Q: The target is a bacterial DUF4387 domain-containing protein.

Target sequence: MTQLSEVATDIRSKNAGPFWITVDVFLPDEETYHRATTSSLTDPLAIGAQFSVDPDHIRVFPLPELRVIKISLPRPRAQGSRGERDMHAGQQFVPLLGIHIGS

Starting antibody Fv, numbered sequentially along each chain: VH: EVQLVESGGGLVKPGGSLRLSCAASGFNIGRKQMHWVRQTPEKRLEWVATINMENGLTYFPDSVKGRFTISRDNAKNSLYLQMNSLRAEDTAVYYCARLLRIYPPAPDSNNDVWGQGTTVTVSS VL: DIVMTQTPLSLSVTPGQPASISCKSSQRLVPSNDTTLLNWYLQKPGQSPQLLIYYVSKRFSGVPDRFSGSGSGTDFTLKISRVEAEDVGVYYCMQVNEKPFTFGGGTKVEIK

In silico complex, binder last:
């Protein structure tokens, strides 16, 4: 079992307005991209569990020509209630790093 | 009334191909994950395919990966299982299903729905 | 893959008596937001499987209260407080925690 953090060439997250975030997962080749698209990375229930977000609000967009998997989800509510600092903005993808990609 | 109806089962020789269809009525499956589950003659149940009807991504266990593909037609509220390189162990009743796997959990009757099944027999 | 093991393989029960079916998973089912994704199905003779209990202990729509489920971690149990003739069939547990989704081998319940 290989973790996403071990195979992705880049993972970027950004705010999409005040209530949404997007995460782009960049894969290095077609084989790794196909493994990622059939893994928990594309399962809304698994994504929701990592972010504590309702899976019905998660959208997954495979972009095969770019070898990118784009994930759109609501901004997690709990993060703003814990004395959050600005360090959180560039790290919104961190809950995905432990997702396992098939070997 | 919510309903799933499978069709396309039959007798086929080893190495042959068969295409199963599943049509949904009474609810829209266009944003759902839909599944194929088979029941062997020994009455074991095996999951064999999932499709996300919204984005078209598909998932398979190793036992059928590379031989089975699953596709959708959202306009017809339908999905299909293409089975190639069939083997004797693929002999089963094939069910189309929506499996209860949602958050938060809910008992609504349309959240777990199985068809009546279609029989596939692979025999020389 | 998560292997689901059911015991017993079959039960022969006098009408009105209780029945208990065990399901064990080969690894812990990780709760999704405190919800363990373990379901129970009944397949009556000549029918497709029908959901009885979802998420360990919750009764699905229309299921009589003589059916109850319990368990956690790797050990799960379905109980029928008083078996009736309409309860005859094969019972399956199923985990939908992770792919591949897997079923127990089934427990046949019949009236003696």
């Amino acid at each position: 079992m290989t973790q996403l953090s071990e195979v992705a060439t880049d993972i970027r997250s950004k705010n999409a307005g005040p209530f949404w975030i997007t995460v782009d997962v960049f894969l290095p080749d077609e084989e790794t991209y196909h493994r990622a698209t059939t893994s928990s990375l594309t399962d809304p229930l698994a994504i929701g569990a990592q972010f504590s977000v309702d899976p019905d609000h998660i959208r997954v967009f495979p972009l095969p020509e770019l070898r990118v998997i784009k994930i759109s989800l609501p901004r997690p509510r709990a993060q703003g209630s814990r004395g959050e600092r600005d360090m959180h903005a560039g790290q919104q993808f961190v809950p995905l790093l432990g997702i396992h990609i098939g070997s | 009334e919510v309903q799933l109806v499978e069709s396309g089962g039959g007798l086929v020789k080893p190495g042959g191909s068969l295409r199963l269809s599943c049509a949904a009525s009474g609810f829209n499956i266009g944003r759902k994950q839909m599944h194929w589950v088979r029941q062997t003659p020994e009455k074991r149940l095996e999951w064999v395919a999932t499709i996300n009807m919204e984005n078209g991504l598909t998932y398979f266990p190793d036992s059928v990966k590379g031989r089975f593909t699953i596709s959708r037609d959202n306009a017809k509220n339908s999905l299909y299982l293409q089975m190639n390189s069939l083997r004797a162990e693929d002999t089963a009743v094939y069910y189309c299903a929506r499996l209860l796997r949602i958050y938060p959990p809910a008992p609504d009757s349309n959240n777990d729905v199985w068809g009546q099944g279609t029989t596939v027999t692979v025999s020389s | 893959d998560i292997v689901m093991t059911q015991t017993p393989l079959s039960l022969s029960v006098t009408p009105g008596q209780p029945a208990s079916i065990s399901c064990k998973s080969s690894q812990r089912l990780v709760p999704s937001n405190d919800t363990t994704l373990l379901n129970w199905y009944l397949q009556k003779p000549g029918q497709s499987p029908q959901l009885l209990i979802y998420y360990v202990s919750k009764r699905f729509s229309g299921v009589p209260d003589r059916f109850s489920g319990s368990g956690s971690g790797t050990d799960f149990t379905l109980k029928i407080s008083r078996v009736e003739a309409e309860d005859v069939g094969v019972y399956y547990c199923m985990q939908v925690n992770e792919k591949p989704f897997t079923f127990g081998g089934g427990t046949k319940v019949e009236i003696k």

A: All structures here, and the effect of every change, are computed rather than measured.

Q: What does heavy L57T do in the first trial?

A: Heavy L57, in CDR-H2, rests against target T37, T42 and P62. Threonine is predicted to bind far worse, so the starting design remains the parent, the best so far and the basis for the next change. The variant has no reliable pose, but a shorter, more polar side chain probably fills leucine's space poorly.

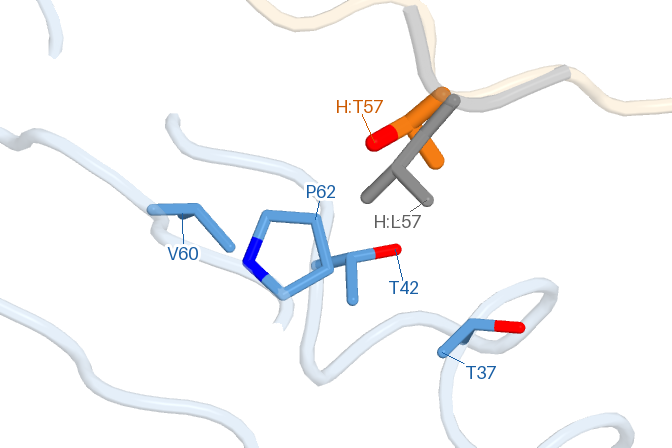
Heavy L57T is laid onto the parent's pose near target T37, T42, V60 and P62, with the old side chain gray, the new one orange and target residues blue. Only one of the repeated predictions is pictured each time, with dashes for its possible hydrogen bonds; the description keeps to bonds found in a majority of the models.

Q: What about heavy Y59R?

A: This CDR-H2 tyrosine lies against target T38 and hydrogen bonds to the side chain and backbone of T42. The calculation disfavors arginine, and tyrosine stays. The new contacts are uncertain, though a flexible, charged chain seems a poor substitute for a rigid ring that holds a hydroxyl in place.

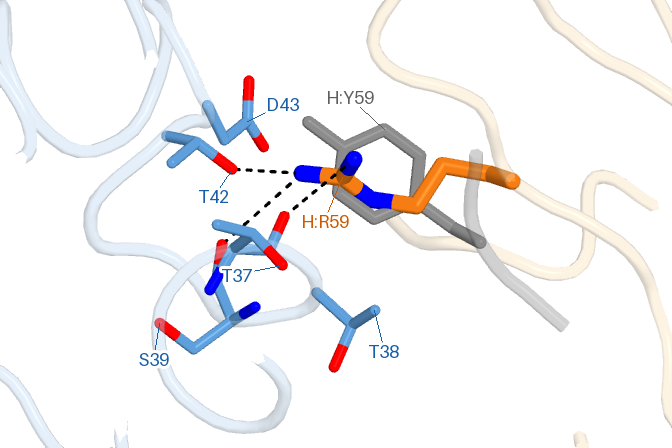
Heavy Y59R is shown with target T37, T38, S39, T42 and D43.

Q: And heavy E54R?

A: Heavy E54, also in CDR-H2, leans on target R59 and forms a salt bridge with it. Predicted affinity decreases sharply, and the change is dropped. No dependable pose emerges, but reversing the charge likely turns attraction to R59 into repulsion.

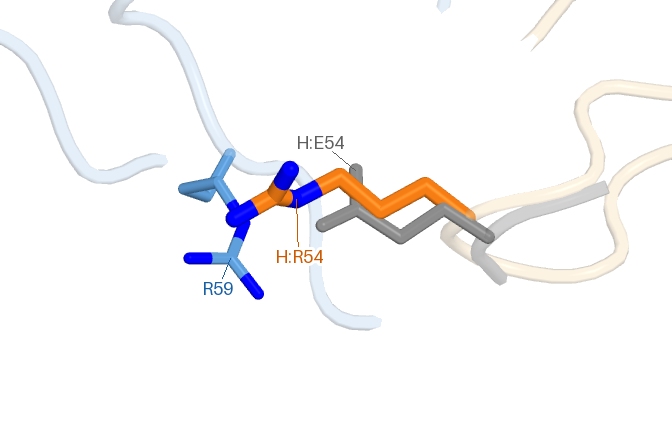
Heavy E54R is laid onto the parent's pose beside target R59.

Q: How does light L37I fare?

A: Light L37, in CDR-L1, touches target L45. Predicted binding is about the same, so the parent keeps leucine. Isoleucine also reaches L45, suggesting that either hydrophobic shape serves. Heavy Y59 loses its hydrogen bond to the target T42 backbone, at no evident net cost.

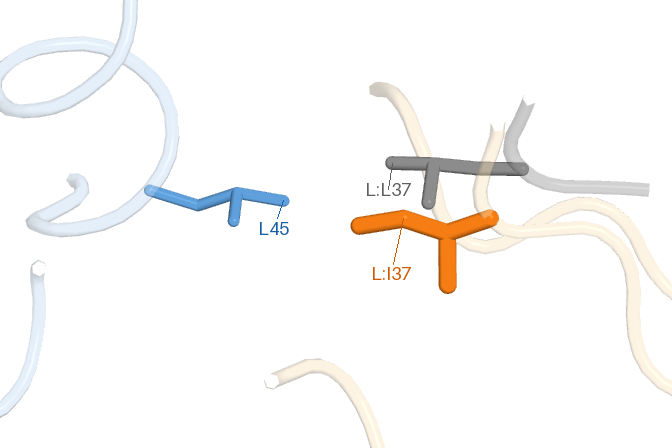
Light L37I is shown with target L45.

Q: What happens with heavy L57K?

A: Lysine replaces the leucine that sits against target T37, T42 and P62. The predicted effect is strongly negative, and leucine stays. The variant cannot be placed with confidence, but a charge is plausibly costly to bury among these uncharged residues.

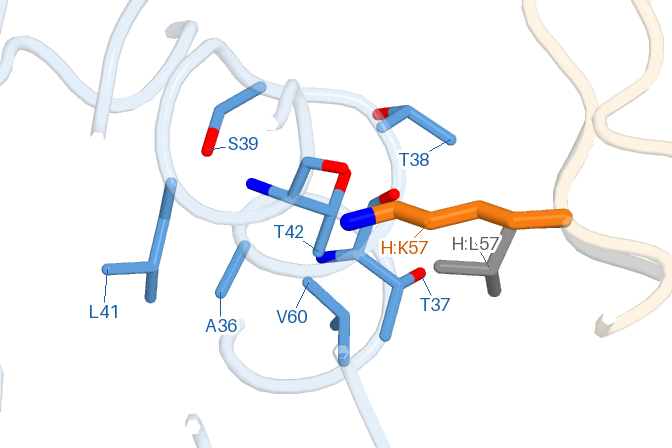
Heavy L57K is laid onto the parent's pose among target residues including T37, T38, T42 and V60.

Q: What does heavy S109H do?

A: Heavy S109, in CDR-H3, has no consistent contact with the target. Histidine is predicted to strengthen binding, and this variant becomes the parent. It makes no lasting contact either, and light K99 loses its salt bridge to target D43, so the contacts do not explain the gain.

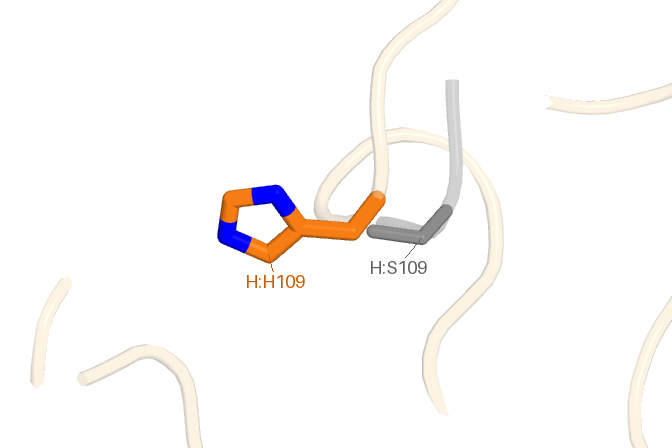
Heavy S109H is shown with no target residue close enough to draw.

Q: How about heavy E54D?

A: This shortens the glutamate that pairs with target R59 while keeping its charge. The variant is predicted to bind worse and is set aside. Aspartate only grazes R59, and the pose shifts. Heavy K32 gains a salt bridge to target D56, and heavy Q33 meets target D43 and L45. Meanwhile heavy N55, heavy L57 and light L37 lose their packing against target P62, T37 and L45, respectively. Reach appears to matter as well as charge.

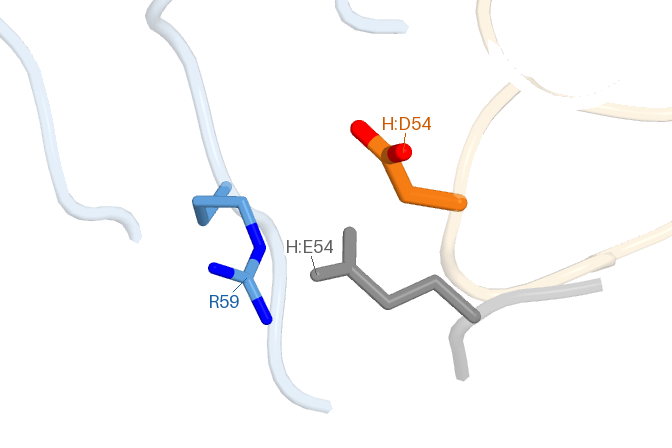
Heavy E54D is shown with target R59.

Q: What comes of heavy A106Y + light L37I?

A: Heavy A106, in CDR-H3, makes no steady contact, while light L37 touches target L45. The pair is favored by the calculation, and both changes enter the parent.

In a shifted pose, heavy Y106 hydrogen bonds to the backbone of target S52 and V53 and lies across V53, D54 and P55. Light I37 still touches target L45. Heavy Y103 gains hydrogen bonds to the backbone of target L45 and A49, and heavy H109 bonds to target D54. Since light L37I alone is about neutral on the earlier parent, the gain probably comes from tyrosine, whose ring and hydroxyl reach a surface that alanine cannot.

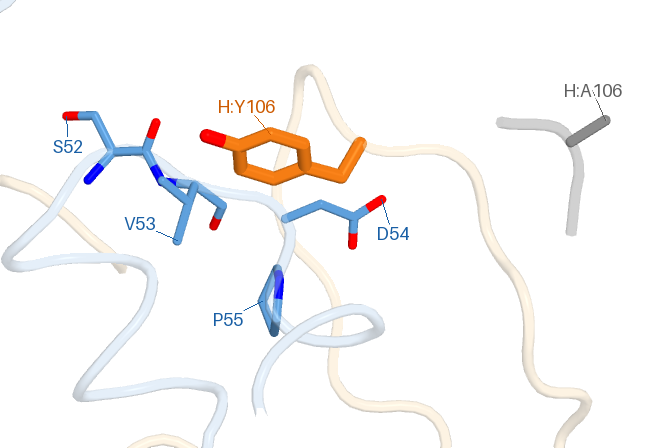
Heavy A106Y is shown with target S52, V53, D54 and P55, the old binder laid onto the new pose.

Q: And light P31F?

A: This CDR-L1 proline has no stable contact with the target. Predicted affinity increases, and the change is carried forward. Phenylalanine settles against target L45, A46 and A49, so the likely benefit is that its broad ring covers a nonpolar patch of helix.

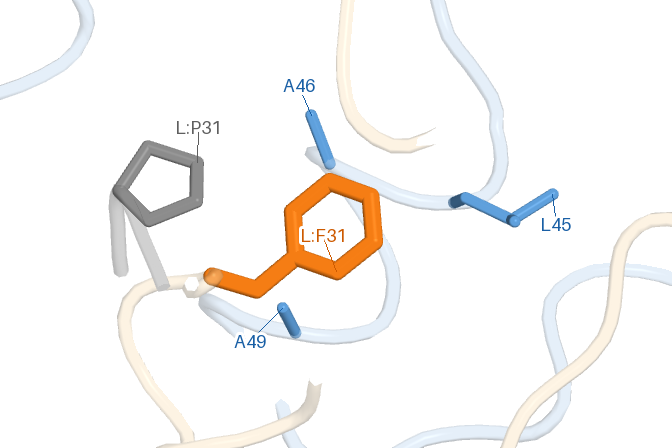
Light P31F is shown with target L45, A46 and A49, the old binder laid onto the new pose.

Q: What is the effect of heavy P107V?

A: Heavy P107, in CDR-H3, only brushes target D54. Valine is predicted to weaken binding greatly, so proline stays. Valine has no steady contact of its own. Heavy Y103 loses its packing against target L45 and A49 and its bond to the A49 backbone, while heavy I102 now meets target L45 and P55. Proline's rigidity may hold the loop in a shape that positions its neighbors.

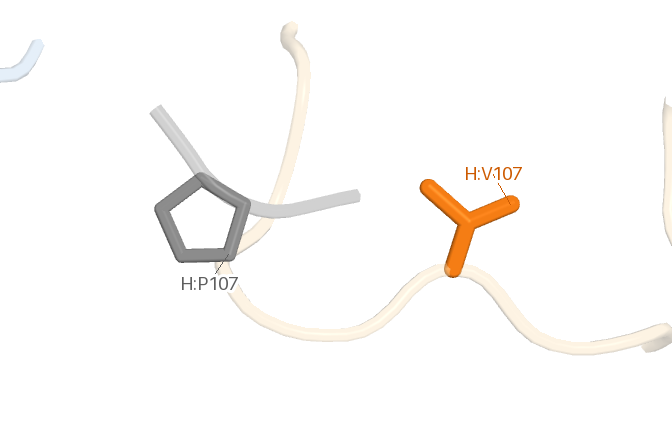
Heavy P107V is shown with the old binder laid onto the new pose and no target residue near enough to draw.

Q: How does heavy L57V compare with the parent?

A: The parent's leucine still spans target T37, T42 and P62. The predicted effect is negative, and valine is not kept. It retains only the P62 contact, which suggests that a nonpolar side chain here also needs enough length.

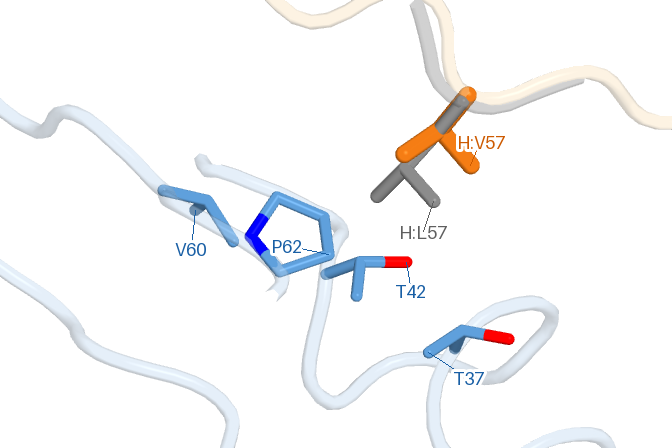
Heavy L57V is shown with target T37, T42, V60 and P62.

Q: What about heavy Y103M?

A: This CDR-H3 tyrosine hydrogen bonds to the backbone of target L45 and A49 and presses against both residues and P55. The calculation shows little preference, and the parent stands. Methionine gives up the hydrogen bonds but fits against target G48, A49 and P55, and that packing may compensate.

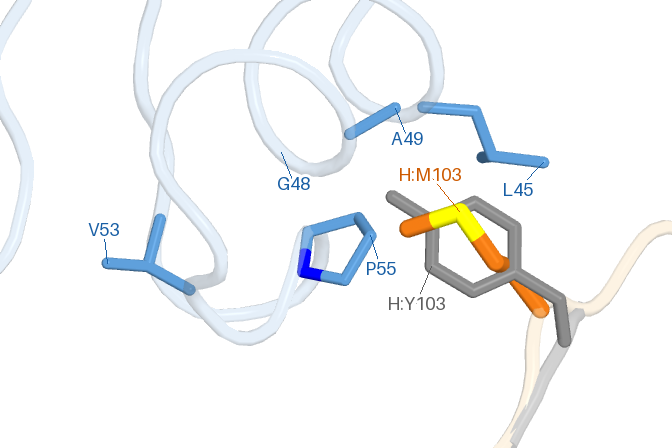
Heavy Y103M is shown with target L45, G48, A49, V53 and P55.

Q: What happens with heavy H109N?

A: In the current parent, heavy H109 rests against target D56. Predicted affinity is essentially unchanged, and histidine is retained. Asparagine scarcely reaches D56, so close packing there seems to contribute little.

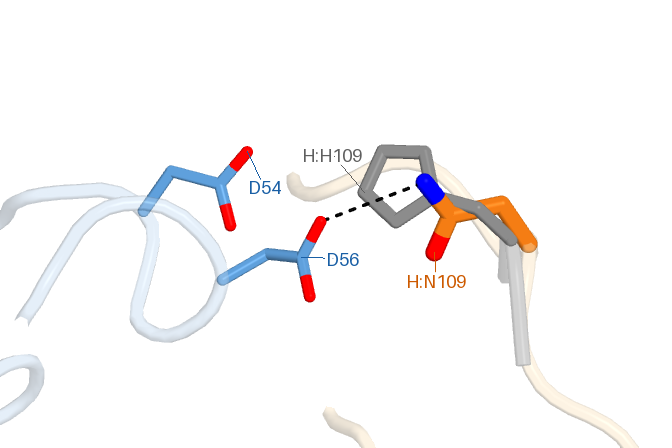
Heavy H109N is shown with target D54 and D56.

Q: And heavy E54N?

A: A neutral amide replaces the glutamate that bridges to target R59. The calculation strongly disfavors it, and glutamate stays. Asparagine touches R59 without a salt bridge, and the pose shifts. Heavy K32 and Q33 gain the same contacts as with aspartate, while heavy N55, L57 and Y103 lose their packing against target P62, T37 and L45, respectively. Together, the variants here point to a need for both negative charge and glutamate's length.

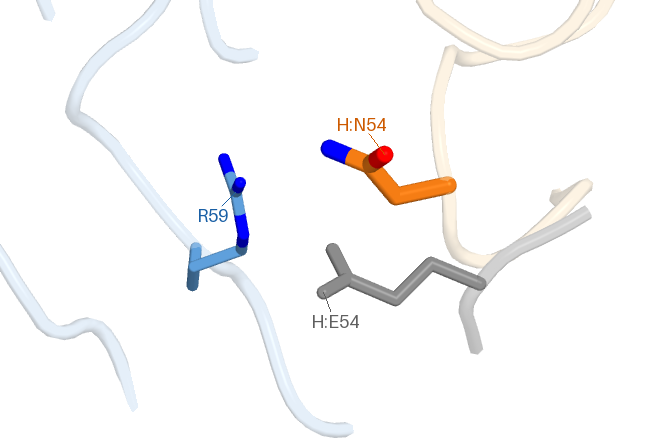
Heavy E54N is shown with target R59.

Q: What does heavy N55W + heavy L57F do?

A: In CDR-H2, heavy N55 hydrogen bonds to the target V60 backbone and touches P62, while heavy L57 meets target T37, T42 and P62. The pair is predicted to bind worse, and neither change is kept. Tryptophan lies against target F61 and P62, and phenylalanine adds target V60 and F61 to leucine's contacts. The lost hydrogen bond or the added bulk may outweigh the wider packing, but this trial cannot separate the two changes.

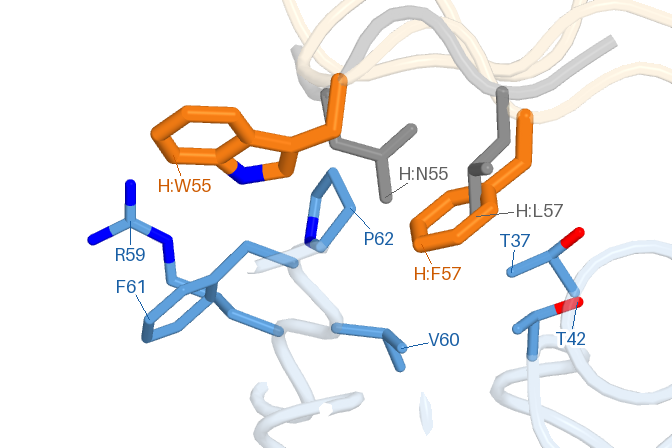
Heavy N55W + heavy L57F is shown with target T37, T42, R59, V60, F61 and P62.

Q: How does heavy T58A fare?

A: Heavy T58, in CDR-H2, makes only glancing contact with target T38. The predicted effect is roughly neutral, leaving the parent as it is. Alanine skims T38 too, and heavy H109 loses its packing against target D56. The threonine side chain appears to add little.

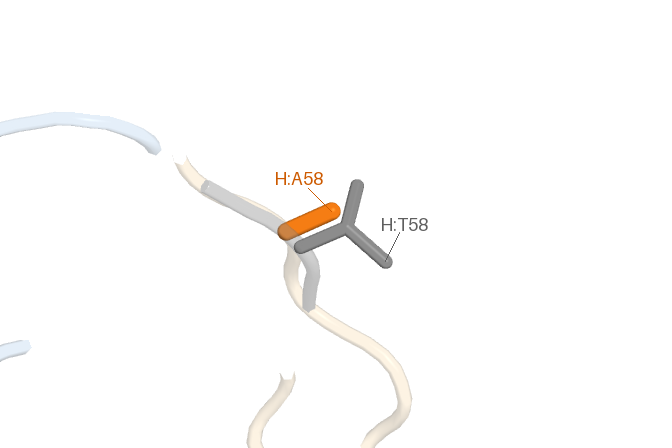
Heavy T58A is shown with no target residue close enough to draw.

Q: What about heavy Y106S?

A: Heavy Y106 bonds to the backbone of target S52 and V53 and covers V53, D54 and P55. Predicted affinity decreases steeply, so tyrosine stays. Serine makes no steady contact, and heavy Y103 loses its bond to the target A49 backbone. Like alanine, serine is probably too short, which supports crediting tyrosine for the earlier paired gain.

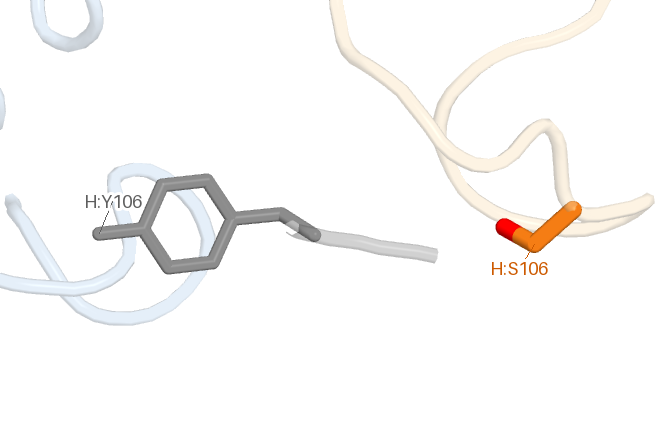
Heavy Y106S is shown with the old binder laid onto the new pose and no target residue near enough to draw.

Q: Which design is best overall?

A: The one carrying heavy A106Y + heavy S109H + light P31F + light L37I. It is predicted to bind far better than the start, and its interface is modelled with confidence.

Its sequence: VH: EVQLVESGGGLVKPGGSLRLSCAASGFNIGRKQMHWVRQTPEKRLEWVATINMENGLTYFPDSVKGRFTISRDNAKNSLYLQMNSLRAEDTAVYYCARLLRIYPPYPDHNNDVWGQGTTVTVSS VL: DIVMTQTPLSLSVTPGQPASISCKSSQRLVFSNDTTILNWYLQKPGQSPQLLIYYVSKRFSGVPDRFSGSGSGTDFTLKISRVEAEDVGVYYCMQVNEKPFTFGGGTKVEIK

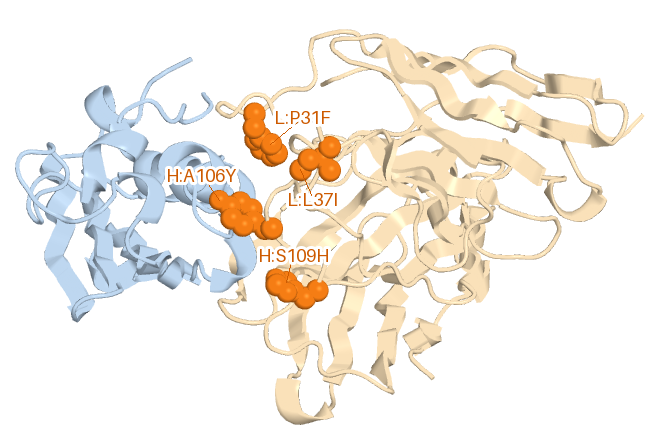
The whole final complex is shown with the target pale blue, the binder pale orange and the side chains that differ from the start as orange spheres.

Q: What does this target want from a binder?

A: In CDR-H2, the predictions favor glutamate at heavy 54 to reach target R59, leucine at heavy 57 to span target T37, T42 and P62, and tyrosine at heavy 59 against target T38 and T42. In CDR-H3, they favor tyrosine at heavy 106 along target S52 to P55, with proline at heavy 107 probably shaping the loop. At light 31, they favor phenylalanine over the target's helical L45, A46 and A49.

Histidine is preferred to serine at heavy 109 for unclear reasons, and asparagine does about as well as histidine. Methionine at heavy 103, alanine at heavy 58 and isoleucine at light 37 are tolerated.

The predictions argue against shortening, neutralizing or reversing the acid at heavy 54, and against a short or positively charged residue at heavy 57. They also disfavor arginine at heavy 59, a small residue at heavy 106, valine at heavy 107, and bulky aromatics at heavy 55 and 57 together.